Designing a minibinder against a SEC-C motif-containing protein

The starting design is a 66-residue minibinder with three helices, the third of which lies against a largely helical patch of its target, a SEC-C motif-containing protein from Bacillota. All structures and outcomes here are computed rather than measured, so every verdict on binding is a prediction drawn from a modelled interface.

Target sequence: MSLFDQWQELADMERPEEEYNKFWNNYLEKEKAAYEDILDNHTEVITGKLSDLAKRFDMDNLTFIGFLDGINSSLVKEYDLNKLSEDSIVSLEVDFEKLFYNMLDAKAIWLSSLPQWDKVLPRDLREKITKDFNRAHIAVSNKVGRNEPCPCGSGKKYKKCCGANKES

Starting binder: QRLSEPEQLARVEALVREILELVAHGRFDDAKAILRDLRREVQGRPIKLQKMVFYQGKYVAEQEAR

Predicted structure:
């Protein structure tokens, strides 16, 4: 059973609400600290043995493979997580524009608002990415629904009572 | 339920969109009810989906606290 399979079993464990919140909040705290390190060191490609990188981020190997699952789509080169073991060499070559967009998509404002972003991507670029994300995800503001991408056009939008209802 | 992974992702995204709409109208209890159901629904599914649901819960809680 791969490290990734073991992480999936641990993360998928059924828990009472209090323990569920404790597990995921603890993971999110470690995730945040890892992103702070990566952003602080954004000019370097953090590389090493999986177990050594886990130690760097104050994670055990299972938690770190879970972190890799989260950042994988933001890497220049994605990994097949099922093939990684504690002795595998991992290189965190991050596409930071993708990373920022993916943090918005995950609704992880505590990550997308980290002050370390200021030295990684210009504020103007981050604002543009945010506007592009919001436009694509119905956050195109208060206007009548001319260019509003309604969720599926299911009729849940009360604002459609006034306009050319292009959802349907 | 035997939704394929792409079908499950599409369903989760649709429900997340509904949650966001409810939050935009201040209907936090309704949004939280959908989140509880969605949390149960994504058990046994890829962790990526489970994290997305948990992150959405944190977002809803933060918006309600404002």
């Amino acid at each position: 059973m791969s490290l990734f399979d073991q992480w999936q079993e641990l993360a998928d464990m059924e828990r009472p609400e209090e323990e569920y919140n404790k597990f995921w909040n603890n993971y999110l705290e470690k995730e945040k600290a890892a992103y702070e390190d990566i952003l602080d060191n954004h000019t370097e490609v953090i590389t090493g043995k999986l177990s050594d990188l886990a130690k760097r981020f104050d994670m055990d190997n299972l938690t770190f493979i879970g972190f890799l699952d989260g950042i994988n789509s933001s890497l220049v080169k994605e990994y097949d997580l099922n093939k990684l073991s504690e002795d595998s060499i991992v290189s965190l070559e991050v596409d930071f524009e993708k990373l920022f967009y993916n943090m918005l998509d995950a609704k992880a404002i505590w990550l997308s608002s980290l002050p370390q972003w200021d030295k990684v991507l210009p504020r103007d670029l981050r604002e543009k990415i945010t506007k592009d994300f919001n436009r694509a995800h119905i956050a195109v503001s208060n206007k009548v629904g001319r260019n509003e991408p309604c969720p599926c056009g299911s009729g849940k939008k009360y604002k459609k009572c006034c306009g050319a209802n292009k959802e349907s | 339920q035997r939704l394929s992974e792409p079908e499950q992702l599409a369903r989760v995204e649709a429900l997340v969109r509904e949650i966001l709409e409810l939050v935009a109208h201040g209907r936090f209890d309704d949004a939280k009810a959908i989140l509880r159901d969605l949390r149960r629904e994504v058990q046994g599914r890829p962790i990526k989906l489970q994290k997305m649901v948990f992150y959405q819960g944190k977002y809803v809680a933060e918006q309600e606290a404002r």

On binder helix 3, I47 rests against target Q8, A11 and D12, while binder Q50 hydrogen-bonds to target D12 and binder K51 forms a salt bridge with target E31. Binder F54, Y55 and K58 cover a hydrophobic surface that includes target Y20, W24, L28 and W110. Binder R39 in helix 2 and G44 in the following loop add hydrogen bonds. Each step makes replacements in the incumbent, the best binder so far.

1. What does L22D do to a helix 1 leucine that has no steady contact with the target? Prediction: The modelled interface deteriorates sharply, and the binder has no reliable placement. The leucine may support the binder's own fold, where a charged aspartate would fit poorly.

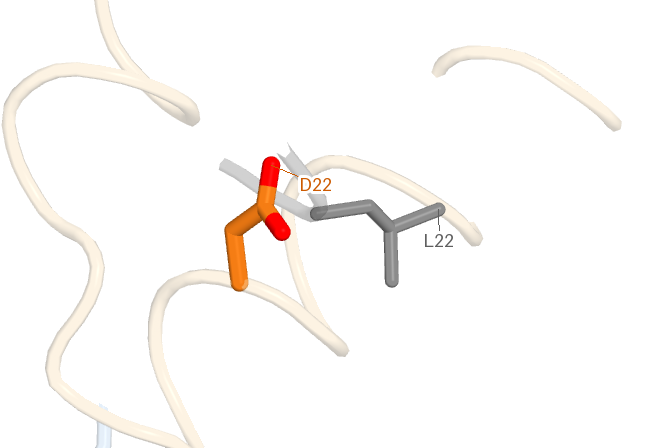
Binder replacement L22D, with no target residue near enough to draw; close-ups show old side chains in gray, new ones in orange and target residues in blue. The close-ups each come from a single predicted structure, whose polar contacts are dashed; the text counts only contacts that most of the models share.

2. What follows from R11Y and A24E, both off the interface in helix 1, together with R39K, whose arginine hydrogen-bonds to the target's R15 backbone and leans on its Y20? Prediction: There is a large deterioration, with no dependable pose. Lysine may not reproduce arginine's contacts, but any of the replacements could be responsible.

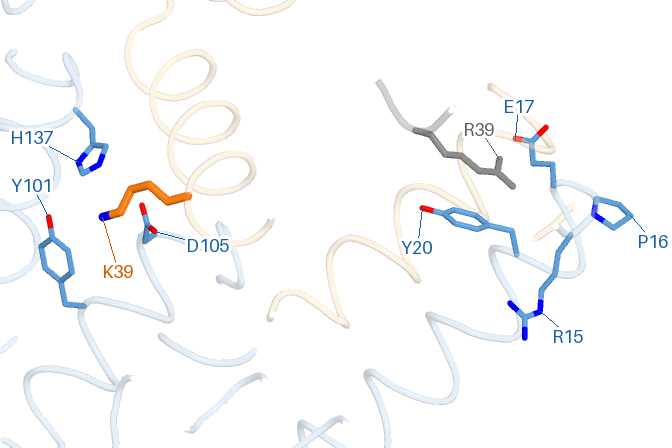
Binder R39K, with target residues including R15, E17 and Y20.

3. How do L9K, R39Y and Y55R fare together? Binder L9 in helix 1 makes no lasting contact, R39 meets target R15 and Y20, and Y55 sits against target L28, A106, A108 and W110 while hydrogen-bonding to E31. Prediction: The modelled interface deteriorates greatly, and no convincing complex forms. A charge on that hydrophobic patch is one plausible cause.

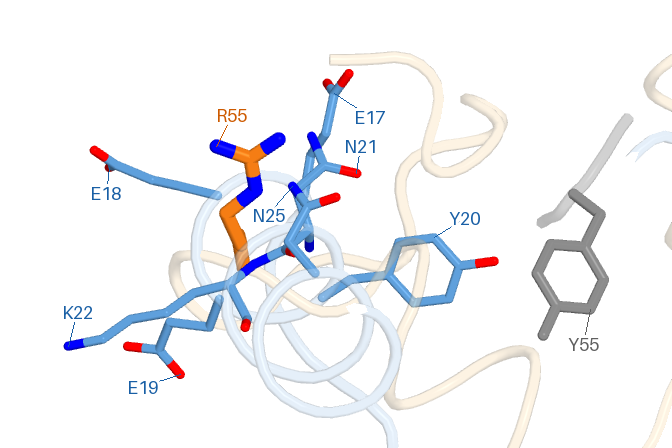
Binder Y55R in an overlay, with target residues including Y20, N21 and N25.

4. Does K32R, exchanging one positive side chain for another at a helix 2 position off the interface, matter? Prediction: It does, as the modelled interface deteriorates severely and the pose becomes uncertain. The contacts do not explain this.

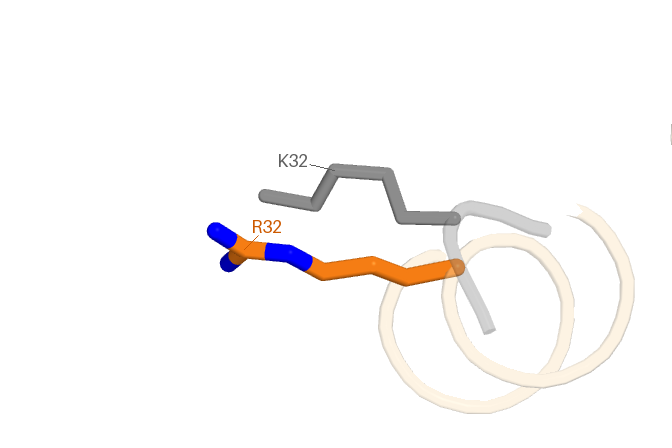
Binder K32R, with no target residue close enough to show.

5. What about R39K, Q50R and F54H? These replace the binder's arginine beside target R15 and Y20, its glutamine bonded to target D12, and its phenylalanine against target Y20, W24, N25 and L28. Prediction: A steep deterioration leaves the binder without a settled position. The smaller, more polar histidine may suit the aromatic patch poorly, though its effect is not isolated.

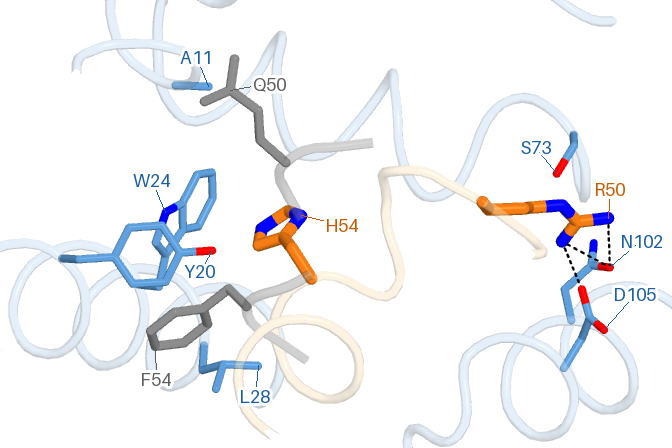
Binder F54H and Q50R, with target residues including A11, Y20, W24 and L28.

6. What happens with R39W alone, at the arginine touching target R15 and Y20? Prediction: The modelled interface deteriorates heavily, and no trustworthy pose emerges. The starting arrangement probably relies on arginine's reach and hydrogen bonding, or lacks room for a rigid ring.

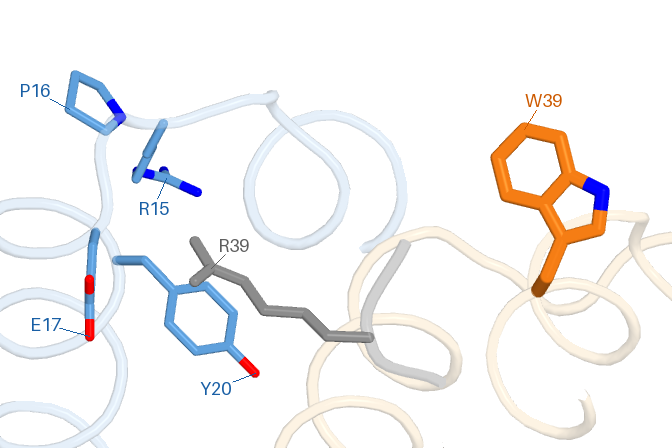
Binder R39W, with target R15, P16, E17 and Y20.

7. How does the binder respond to G44R, F54W and E62W? Its G44 backbone bonds to target D12, its F54 lies on the patch around target Y20 and W24, and its E62 in helix 3 grazes target W110. Prediction: Deterioration is again large, with the placement unresolved. Losing glycine's flexibility or crowding the patch could each contribute.

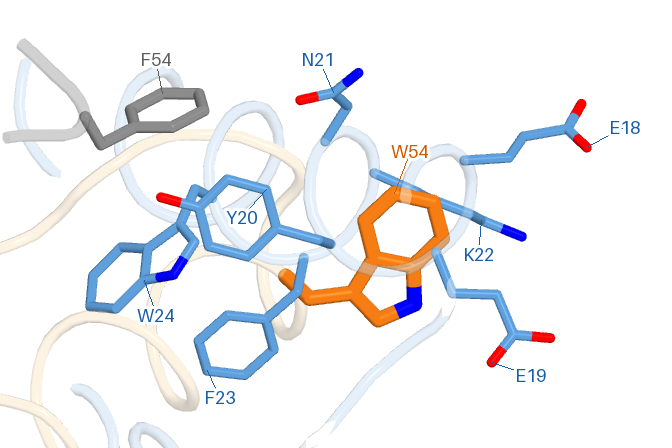
Binder F54W in an overlay, with target residues including Y20, N21 and W24.

8. What comes of R17D and E21M, at helix 1 positions without steady contacts, plus E62L, at the glutamate brushing target W110? Prediction: The modelled interface deteriorates drastically and has no reliable geometry, so the starting design remains the incumbent. Direct contacts offer little explanation, although altered charges might disturb the binder itself.

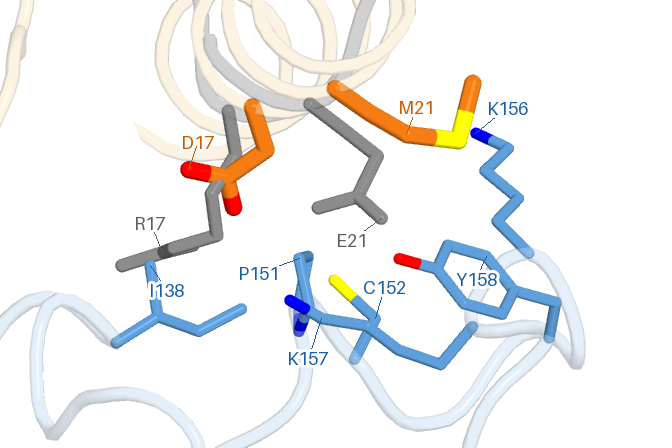
Binder E21M and R17D in an overlay, with target residues including K156, K157 and Y158.

9. What do K51R, F54Y and Y55M do to helix 3? Binder K51 touches target W24 and Y27 and pairs with E31, binder F54 covers the patch around target Y20 and W24, and binder Y55 meets target L28, E31, A106, A108 and W110. Prediction: The modelled interface improves greatly, and this variant becomes the incumbent. Binder R51 keeps the salt bridge, Y54 hydrogen-bonds to target N21, and M55 nestles among target L28, A108, W110 and L111. The pose shifts, bringing binder E13 against target K107, binder R40 into a salt bridge with target E17, and binder Q43 onto target Y20. The original contacts of binder R39 and G44 disappear. Flexible methionine may allow a better fit, but this step cannot divide the credit.

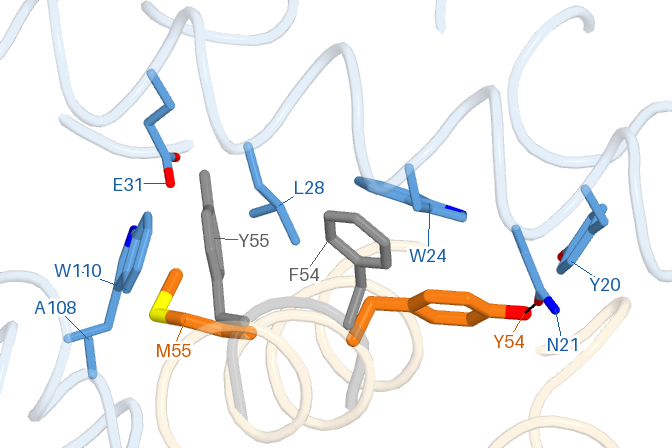
Binder Y55M and F54Y, with target residues including N21, W24, L28 and W110.

10. Where do R40V, R45D and Y59W lead? Binder R40 in helix 2 pairs with target E17, R45 in the binder's loop skims target D12, and binder Y59 in helix 3 rests on target I109 and W110. Prediction: The modelled interface is essentially unchanged, and the incumbent stays. The salt bridge goes, as does a hydrogen bond from the binder's G44 backbone to target Y20, and binder D45 makes no steady contact. Binder W59 additionally reaches target S113, so gains may offset losses, or these contacts may matter little.

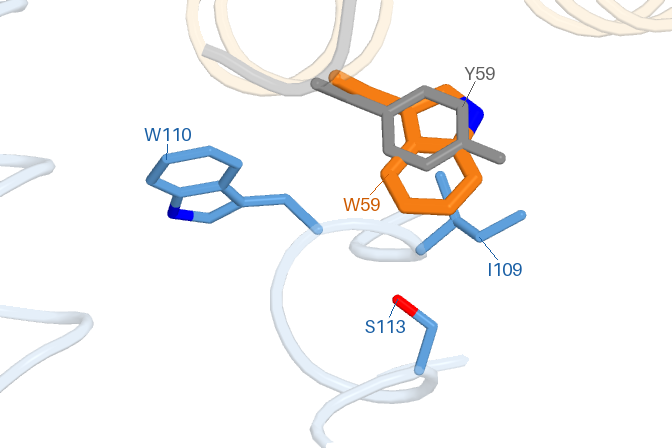
Binder Y59W, with target I109, W110 and S113.

11. What is the effect of R39H, V42Y and Q43V, around the end of helix 2? Binder R39 now only brushes target N21, V42 has no steady partner, and Q43 lies against target Y20. Prediction: The modelled interface deteriorates sharply, leaving no credible pose. A bulky tyrosine or a branched valine might distort the turn toward helix 3.

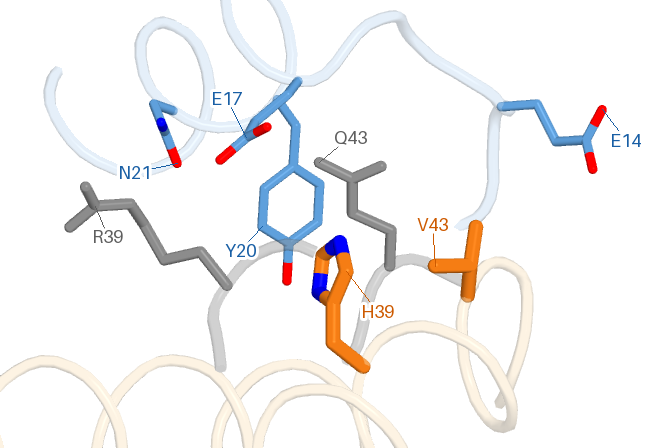
Binder Q43V and R39H, with target E14, E17, Y20 and N21.

12. Does E21R, reversing a charge on helix 1 away from the interface, make a difference? Prediction: The modelled interface holds about level, and the replacement is not kept. The arginine finds no target partner either. The bond between binder G44 and target Y20 is lost again, suggesting that it contributes little.

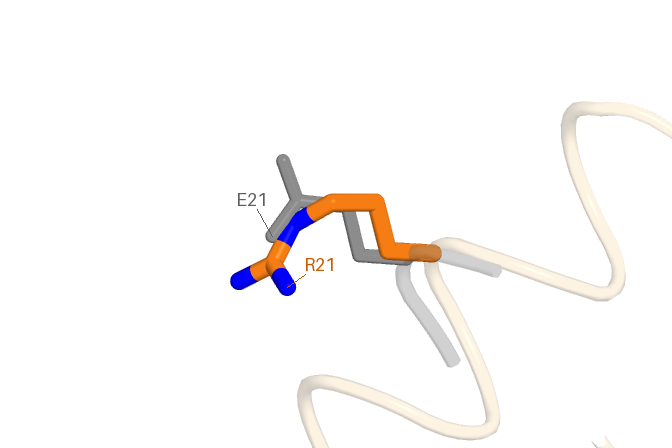
Binder E21R, with no target residue within drawing range.

13. What does Y54F do, removing the hydroxyl that bonds to target N21 from a ring lying against target Y20, N21 and W24? Prediction: The modelled interface improves, giving a new incumbent. Phenylalanine keeps the packing without that bond. Binder Q43 gains hydrogen bonds to the target's R15 backbone and, through its own backbone, to target Y20, which releases binder G44. The plain ring may let the neighbouring loop settle better, and the gain in step 9 probably came from the other replacements.

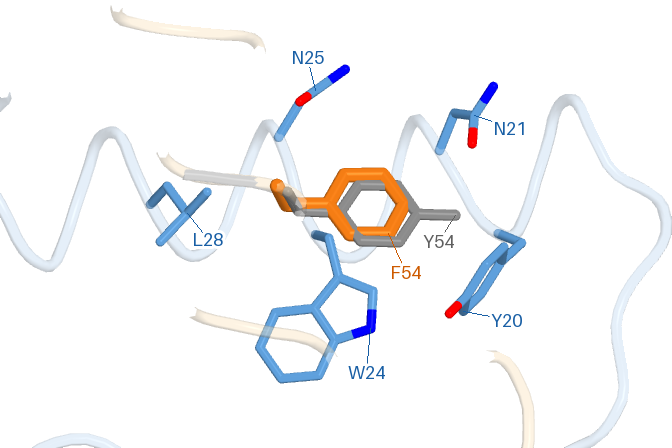
Binder Y54F, with target Y20, N21, W24, N25 and L28.

14. How does R11Y behave alone, at a helix 1 arginine with no lasting target contact? Prediction: There is no appreciable change, and the incumbent stands. The pose shifts and the tyrosine meets target Y158, while binder E62 leaves target W110, possibly an even trade.

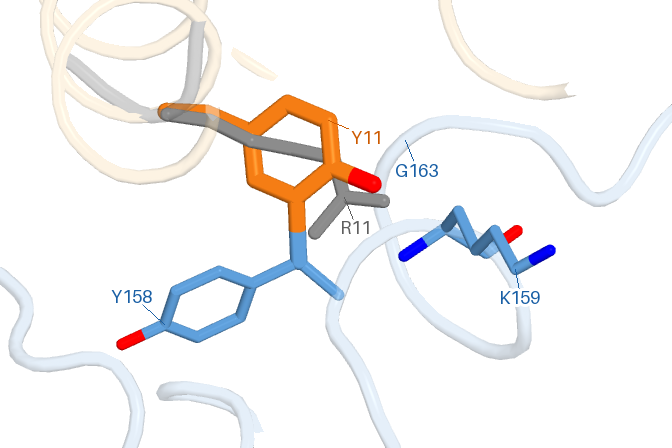
Binder R11Y, with target Y158, K159 and G163.

15. What about K58M, where the helix 3 lysine lies along target L28, E29 and W110 and forms a salt bridge with E29? Prediction: The modelled interface stays much the same, so lysine is retained. Methionine preserves the packing and adds target N25, while binder E62 loses its contact with target W110. The lysine's nonpolar stem may matter more than its charge.

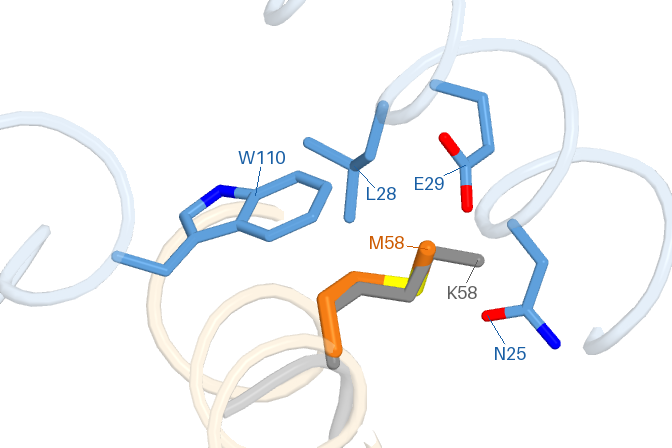
Binder K58M, with target N25, L28, E29 and W110.

16. What happens when M55Y restores the starting tyrosine where methionine touches target L28, A108 and L111? Prediction: The modelled interface deteriorates severely, with no dependable placement, and methionine stays. Tyrosine is accommodated in the starting design, which differs from this variant only in having binder K51. Its rigid ring may therefore conflict with binder R51 where methionine can adapt.

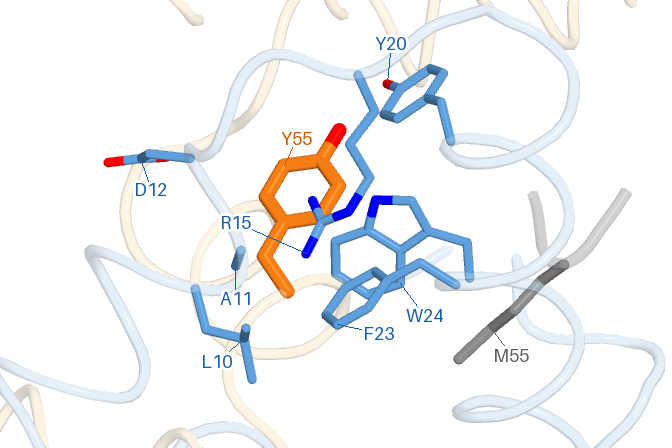
Binder M55Y in an overlay, with target residues including A11, Y20 and W24.

17. What results from Q43L, at the loop glutamine that hydrogen-bonds to target R15 and Y20 and rests on the latter's ring? Prediction: The modelled interface neither improves nor deteriorates appreciably, and the incumbent remains. Leucine still lies against target Y20 but lacks those bonds. Binder R40 gains packing against target E17 and binder K58 bonds to target N25, while binder L20, Q50 and E62 lose contacts with target I109, Y20 and W110, respectively. These changes may roughly cancel.

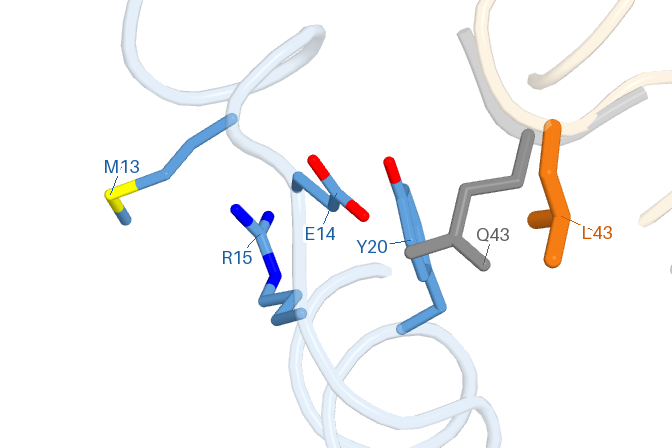
Binder Q43L, with target M13, E14, R15 and Y20.

The best design is the incumbent from step 13. It differs from the start only by K51R and Y55M, and its modelled interface is greatly improved and confidently predicted.

Final binder: QRLSEPEQLARVEALVREILELVAHGRFDDAKAILRDLRREVQGRPIKLQRMVFMQGKYVAEQEAR

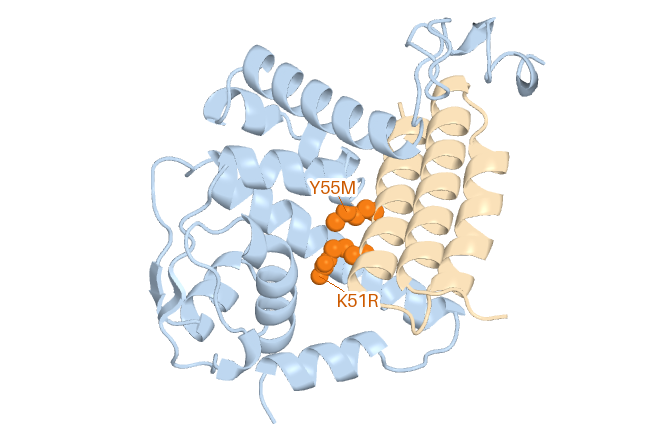
The whole final complex, with the target in pale blue, the binder in pale orange and side chains that differ from the start as orange spheres.

The predictions favor a binder whose third helix covers the target's hydrophobic patch. At its centre they prefer phenylalanine to tyrosine at binder position 54, against target Y20, N21 and W24, and flexible methionine at 55, against target L28, A108 and L111. Alongside that methionine, binder R51 pairs with target E31 and bonds to the target's G66 backbone, though its separate benefit is unproven. Nonpolar I47 and hydrogen-bonding Q50 on the binder both engage target W24, while binder M52, Q56 and Y59 line the target's stretch from A106 to I109.

The edges appear more tolerant: binder position 58 accepts lysine or methionine, and 43 accepts glutamine or leucine. The predictions argue against tyrosine at binder position 55 alongside R51, and for caution when changing several residues around the end of helix 2. In the starting design they also disfavor R39W, L22D and K32R, the last two showing that a position away from the target is not necessarily free to change.